User: A lone tyrosine marks this helical site on the flagellar protein FliJ from Aeoliella. Here are the target and a 64-residue minibinder.

Target: MSTYRSEFEALHKLRTRARDAHLARVADALRADTALSEQLTALDVQAQESRQMQLRARGKTIDPRIIMDLERYELVLKTQAASIHQQQQAVREELQKRRQQLAEAEQQVRVIEKLDDRRRERFEQEQARIEQRTMDEIATQQFLRRQSEDTRAAHS

Starting binder: MKKGLTKSELYRIEFKKKLKFNEKMAKVKRQAVKDGEDPEFNSLLAKFHEENAKLYKMLVALFS

A model of the two together, with the target as the first chain:
């Protein structure tokens, strides 16, 4: 029984490793995007906590330094949130670039797989043709043997 | 257009500057806490700068 042996094994491994490297780069960009979103949530929570501190300060003490500090803190948080929105756009541009590179790497793997599939199909078709020819030869040999046996019996 | 700098390289330079700034400010605010200068408020600012530094370290790596 003949077994198909791929001629593309080394190239397939090389292209698969390249695809996996691009996948890791996409994962890095997604982690960065998630971290930016988490920081925006954290900034919103910190702003809410600062607002609660202002309410408590006004209800218990009238120290204007505490109110001024908390107002400056809110400005710092808002400024950073605006910066994070800009940074998230840069990360999303990088993510789209990395996704395109991954798609191209995935296509390169699929091309090799399709070439290998065509060779496998051709090999299987040839094996089927060889098997049919062998069966035809066996049937011919059995026919000729039966004729030889019939001739021998007629003279015996 | 700056000679030889890609958009990615410009982002990395910007994020490195923001990383160094936030690391410096975190140290300053932590020292202020140790010195007893508005320790509750300066602890908030120190943590803010420390979290920013973690973020910018990640962004520097992304655009390397």
């Amino acid at each position: 029984m003949s077994t198909y042996r791929s001629e593309f094994e080394a190239l397939h491994k090389l292209r698969t490793r390249a695809r996996d490297a691009h996948l890791a780069r996409v994962a890095d960009a997604l982690r960065a995007d998630t971290a930016l979103s988490e920081q925006l949530t954290a900034l919103d929570v910190q702003a809410q906590e600062s607002r609660q501190m202002q309410l408590r300060a006004r209800g218990k003490t009238i120290d204007p330094r505490i109110i001024m500090d908390l107002e400056r803190y809110e400005l710092v948080l808002k400024t950073q949130a605006a910066s994070i929105h800009q940074q998230q756009q840069a990360v999303r541009e990088e993510l789209q670039k990395r996704r395109q590179q991954l798609a191209e790497a995935e296509q390169q793997v699929r091309v090799i797989e399709k070439l290998d599939d065509r060779r496998r199909e051709r090999f299987e078709q040839e094996q089927a043709r060889i098997e049919q020819r062998t069966m035809d030869e066996i049937a011919t040999q059995q026919f000729l043997r039966r004729q030889s046996e019939d001739t021998r019996a007629a003279h015996s | 257009m700056k000679k030889g700098l890609t958009k990615s390289e410009l982002y990395r330079i910007e994020f490195k500057k923001k990383l160094k700034f936030n690391e410096k400010m975190a140290k300053v605010k932590r020292q202020a806490v140790k010195d007893g200068e508005d320790p509750e408020f300066n602890s908030l600012l120190a943590k803010f700068h420390e979290e920013n530094a973690k973020l910018y370290k990640m962004l520097v790596a992304l655009f390397s």

What supports the answers about them?

Reply: Every structure and binding effect here is computed rather than measured.

User: What does p.Glu14Ile do? Glu14, in the binder's first helix, has no lasting target contact.

Reply: It is predicted to impair binding. Isoleucine makes no steady contact either, so the interface offers no explanation.

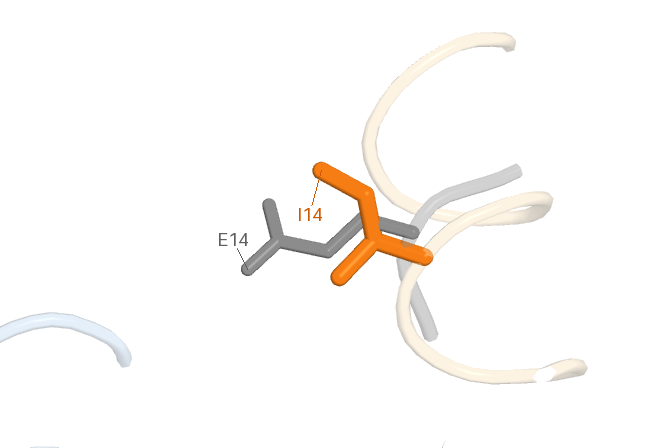
Close-up of p.Glu14Ile, with the old side chain gray and the new orange; target residues, blue elsewhere, are too distant to draw. Throughout, dashed lines are the polar contacts of just the one model drawn; the text goes by what most predictions agree on, which may be fewer bonds.

User: And p.Asn52Gln+p.Phe63Gln, in the second helix? Asn52 hydrogen-bonds to target Gln39 and Gln80; Phe63 rests on target Ala90, Val91 and Glu94.

Reply: This mutant is predicted to impair binding severely, and yields no reliable complex. Either the longer amide or the lost ring could be responsible.

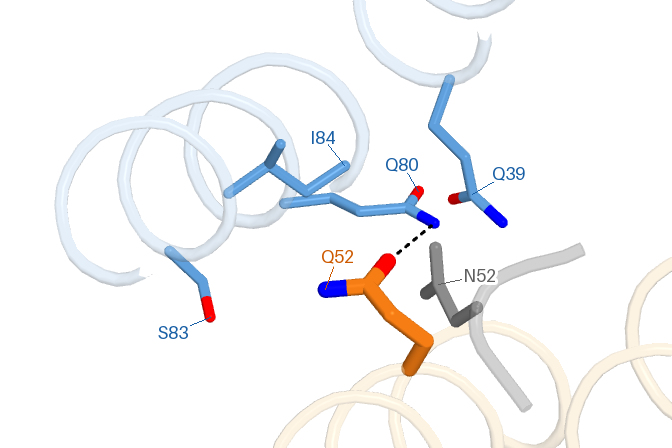
Close-up of p.Asn52Gln with target Gln39, Gln80, Ser83 and Ile84.

User: What about p.Leu44Tyr? This second-helix leucine lies against target Met53 and Tyr73.

Reply: It is predicted to impair binding greatly. The binder cannot be placed with confidence; perhaps a rigid ring is too bulky here.

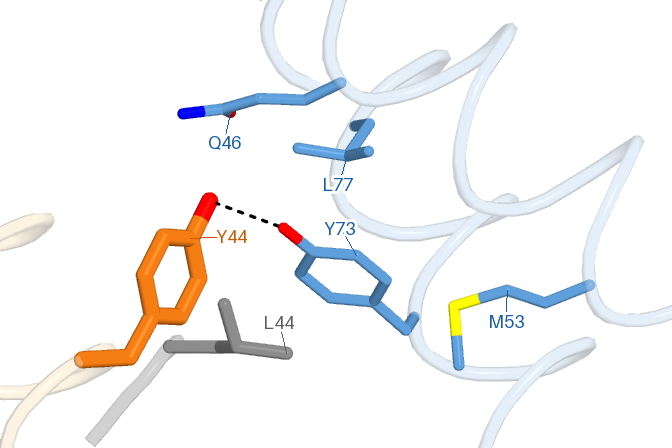
Close-up of p.Leu44Tyr with target Gln46, Met53, Tyr73 and Leu77.

User: And p.Lys18Ser, where the first helix hydrogen-bonds to target Ser83?

Reply: Predicted binding is about the same. That bond disappears, while binder Asp38 gains a salt bridge to target Arg65, possibly compensating. The starting design stays.

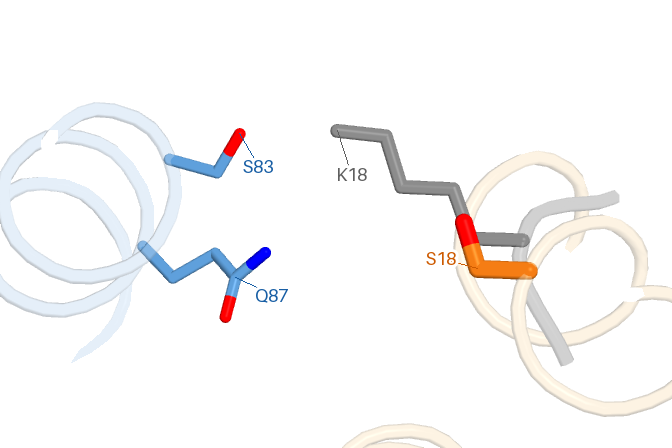
Close-up of p.Lys18Ser with target Ser83 and Gln87.

User: How does p.Phe63Met fare, replacing only the ring on target Ala90, Val91 and Glu94?

Reply: It is predicted to impair binding sharply, leaving no trustworthy model of the complex. Methionine is also hydrophobic, so the ring's flat shape probably matters.

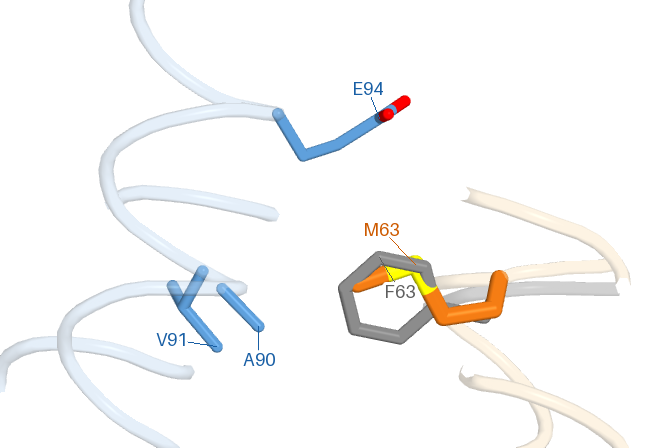
Close-up of p.Phe63Met with target Ala90, Val91 and Glu94.

User: And p.Met58Ala? This second-helix methionine covers target Ala32 and Ala35.

Reply: This too is predicted to impair binding greatly, and the binder's placement becomes uncertain. Those small target residues likely need a long partner to reach them.

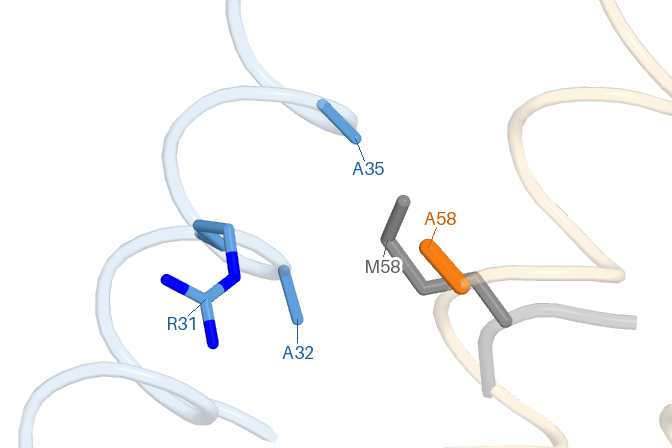
Close-up of p.Met58Ala with target Arg31, Ala32 and Ala35.

User: What of p.Tyr11Val+p.Leu62Ala? First-helix Tyr11 touches target Ala90. Near the binder's end, Leu62 meets target Asp28, Ala29, Val91 and Arg98, with a backbone hydrogen bond to the last.

Reply: Predicted binding hardly changes, so neither is kept. Val11 only grazes Ala90, and Ala62 retains just Asp28. Binder Leu55 and Leu59 switch partners, suggesting a compensating shift.

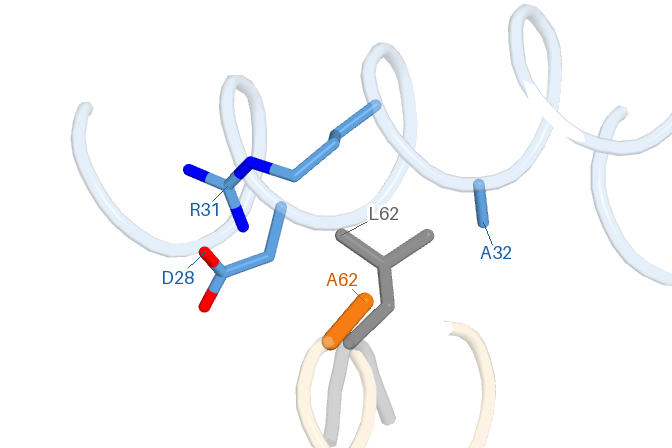
Close-up of p.Leu62Ala with target Asp28, Arg31 and Ala32, the old binder overlaid on the new pose.

User: And p.Lys17Ala, at a first-helix position with no steady target contact?

Reply: It is predicted to improve binding, giving the best design so far. Ala17 stays clear of the target too. Alanine's preference for helices might help, but contacts do not explain the gain.

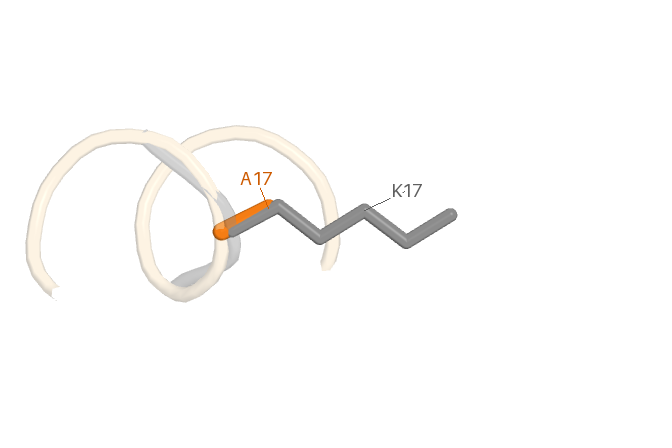
Close-up of p.Lys17Ala, with no target residue near enough to draw.

User: What does p.Phe41Tyr do on that background? Early in the second helix, Phe41 sits against target Asp69 and Tyr73.

Reply: The substitution is predicted to improve binding and is carried forward. Tyr41 keeps both contacts and adds target Arg72. A ring with a polar tip plausibly suits these charged neighbors.

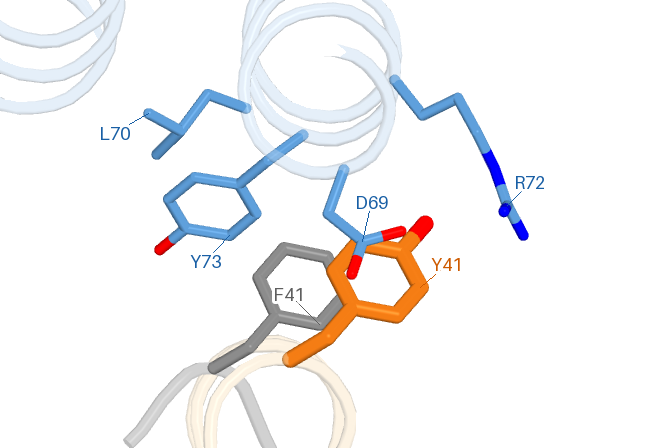
Close-up of p.Phe41Tyr with target Asp69, Leu70, Arg72 and Tyr73.

User: And nearby, p.Glu40Trp+p.Leu44Lys? Glu40 has no persistent target contact; Leu44 now touches only target Tyr73.

Reply: Together they are predicted to improve binding, and both join the best design so far. Trp40 lies on target Asp69 and Leu70, Lys44 keeps Tyr73, and binder Leu45 reaches target Val76. Tryptophan may bury more surface, and slender lysine may fit where tyrosine apparently cannot, but their contributions cannot be separated.

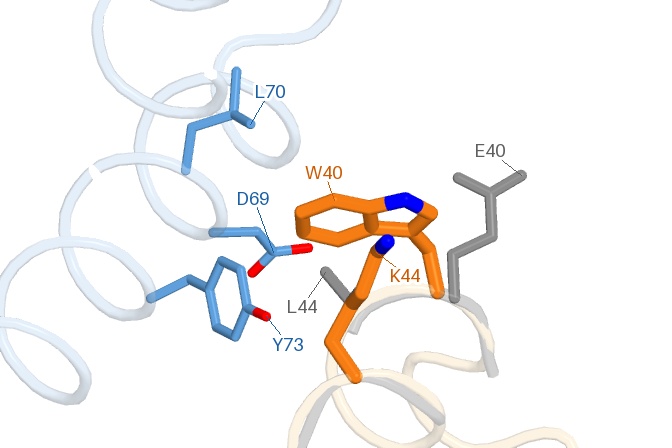
Close-up of p.Glu40Trp+p.Leu44Lys with target Asp69, Leu70 and Tyr73.

User: How about p.Phe48Val+p.Phe63Tyr? Midway along the second helix, Phe48 contacts target Leu43, Val76, Leu77 and Gln80. Phe63 still covers target Ala90, Val91 and Glu94.

Reply: The pair is predicted to impair binding and is dropped. Val48 loses both leucines. Tyr63 hydrogen-bonds to Ala90's backbone and keeps Glu94, but loses Val91. Reduced hydrophobic packing at either position could be the cause.

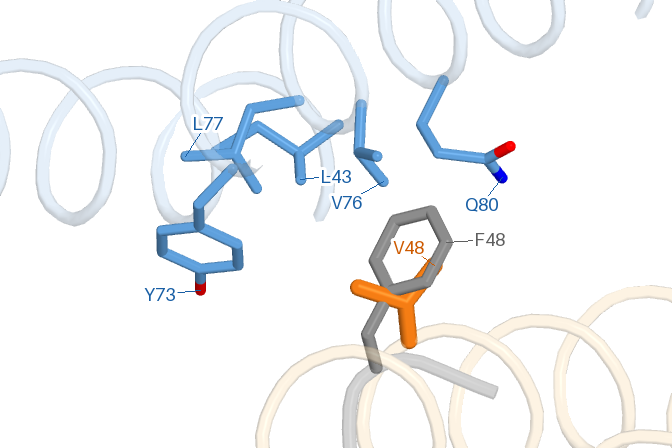
Close-up of p.Phe48Val with target Leu43, Tyr73, Val76, Leu77 and Gln80.

User: And p.Lys2Leu+p.Asp38Ser, both in loops? Lys2 has no steady partner. Asp38 now forms a salt bridge with target Arg72, beside like-charged target Asp69.

Reply: Predicted binding is much the same, and neither is adopted. Leu2 finds no partner, and Ser38 just brushes Asp69. Removing both an attraction and a repulsion may balance out.

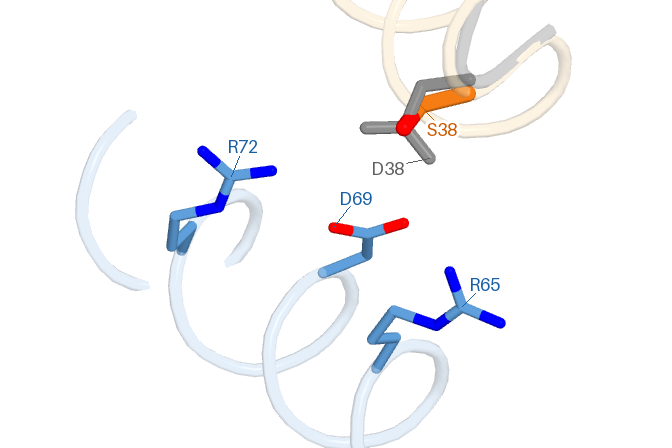
Close-up of p.Asp38Ser with target Arg65, Asp69 and Arg72.

User: What about p.Val33Ala, at a first-helix position without lasting target contact?

Reply: It leaves predicted binding essentially unchanged and is not kept. Alanine likewise stays off the interface.

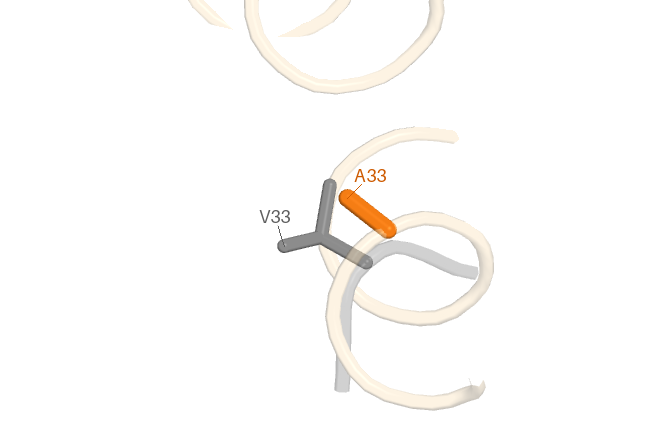
Close-up of p.Val33Ala, with no target residue near enough to draw.

User: And p.Ile13Val+p.Leu45Met? First-helix Ile13 has no steady target contact; second-helix Leu45 touches target Val76.

Reply: No real change in binding is predicted, so the best design so far stands. Val13 remains apart and Met45 keeps Val76, as befits conservative hydrophobic swaps.

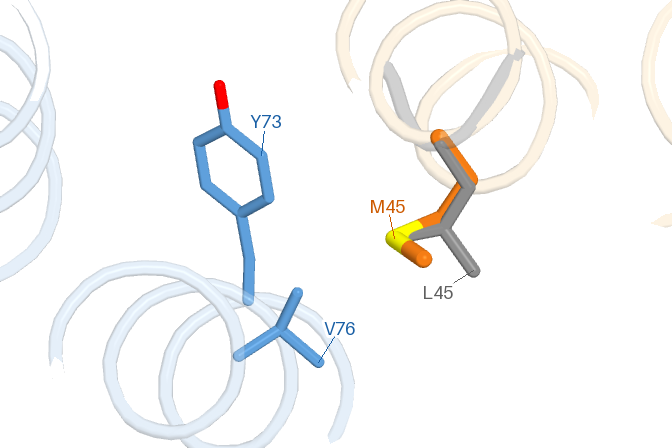
Close-up of p.Leu45Met with target Tyr73 and Val76.

User: What does p.Lys18Gln+p.Tyr56Asp do? Lys18 now only skims target Ser83 and Gln87. Second-helix Tyr56 hydrogen-bonds to target Gln80 and Gln87, also leaning on the latter.

Reply: Binding is predicted to hold about level, and the pair is set aside. Gln18 grazes Gln87, and Asp56 has no steady contact. Binder Leu55 gains target Ala35 and Gln39, perhaps offsetting the loss.

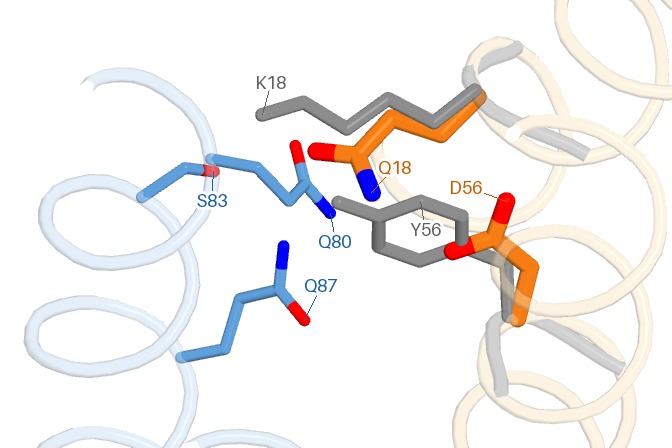
Close-up of p.Lys18Gln+p.Tyr56Asp with target Gln80, Ser83 and Gln87.

User: And p.Phe48Leu, replacing the ring against target Leu43, Val76, Leu77 and Gln80?

Reply: Predicted binding is again similar, so Phe48 stays. Leucine retains only Gln80, but binder Trp40 gains target Met53 and binder Leu55 trades target Ile84 for Gln39. The interface seems able to resettle.

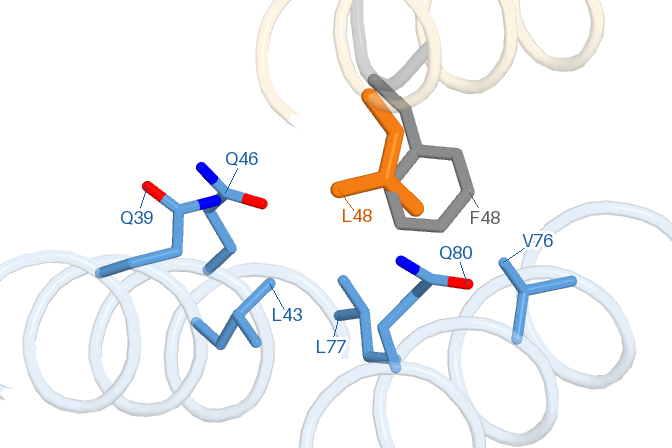
Close-up of p.Phe48Leu with target Gln39, Leu43, Gln46, Val76, Leu77 and Gln80.

User: Which design is best overall?

Reply: The one carrying p.Lys17Ala+p.Glu40Trp+p.Phe41Tyr+p.Leu44Lys. It is predicted to improve binding greatly over the start, with a confidently modelled interface.

Final binder: MKKGLTKSELYRIEFKAKLKFNEKMAKVKRQAVKDGEDPWYNSKLAKFHEENAKLYKMLVALFS

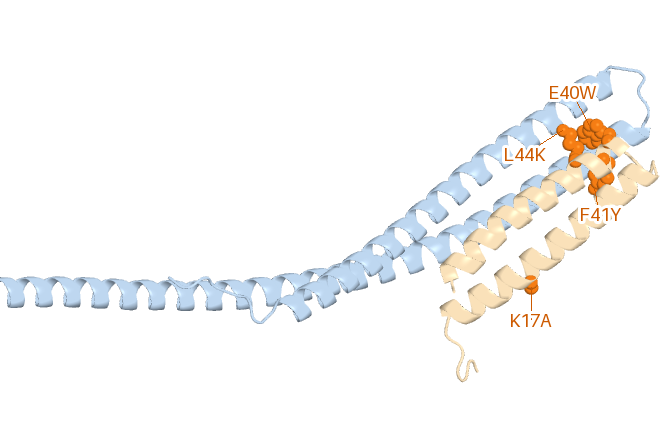
The final complex, with the target pale blue, the binder pale orange and changed side chains as orange spheres.

User: What does this target want from a binder?

Reply: The predictions favor a helix anchored at both ends. At one end, they favor binder Phe63 on target Ala90 and Val91, and a long hydrophobic residue, Met58, over target Ala32 and Ala35. At the other, they favor binder Tyr41 beside target Asp69, Arg72 and Tyr73, with Trp40 and Lys44 as a pair. Between them, binder position 48 accepts phenylalanine or leucine, and Asn52 hydrogen-bonds to target Gln80. Away from the interface, alanine is favored at binder position 17.

The binder's contacts at 11, 18, 38, 56 and 62 appear more negotiable, though mostly judged from paired substitutions. The predictions argue against replacing Phe63, shortening Met58, and placing tyrosine at 44 or isoleucine at 14. Gln52 and Val48 are suspect, but each appears only alongside a change to Phe63.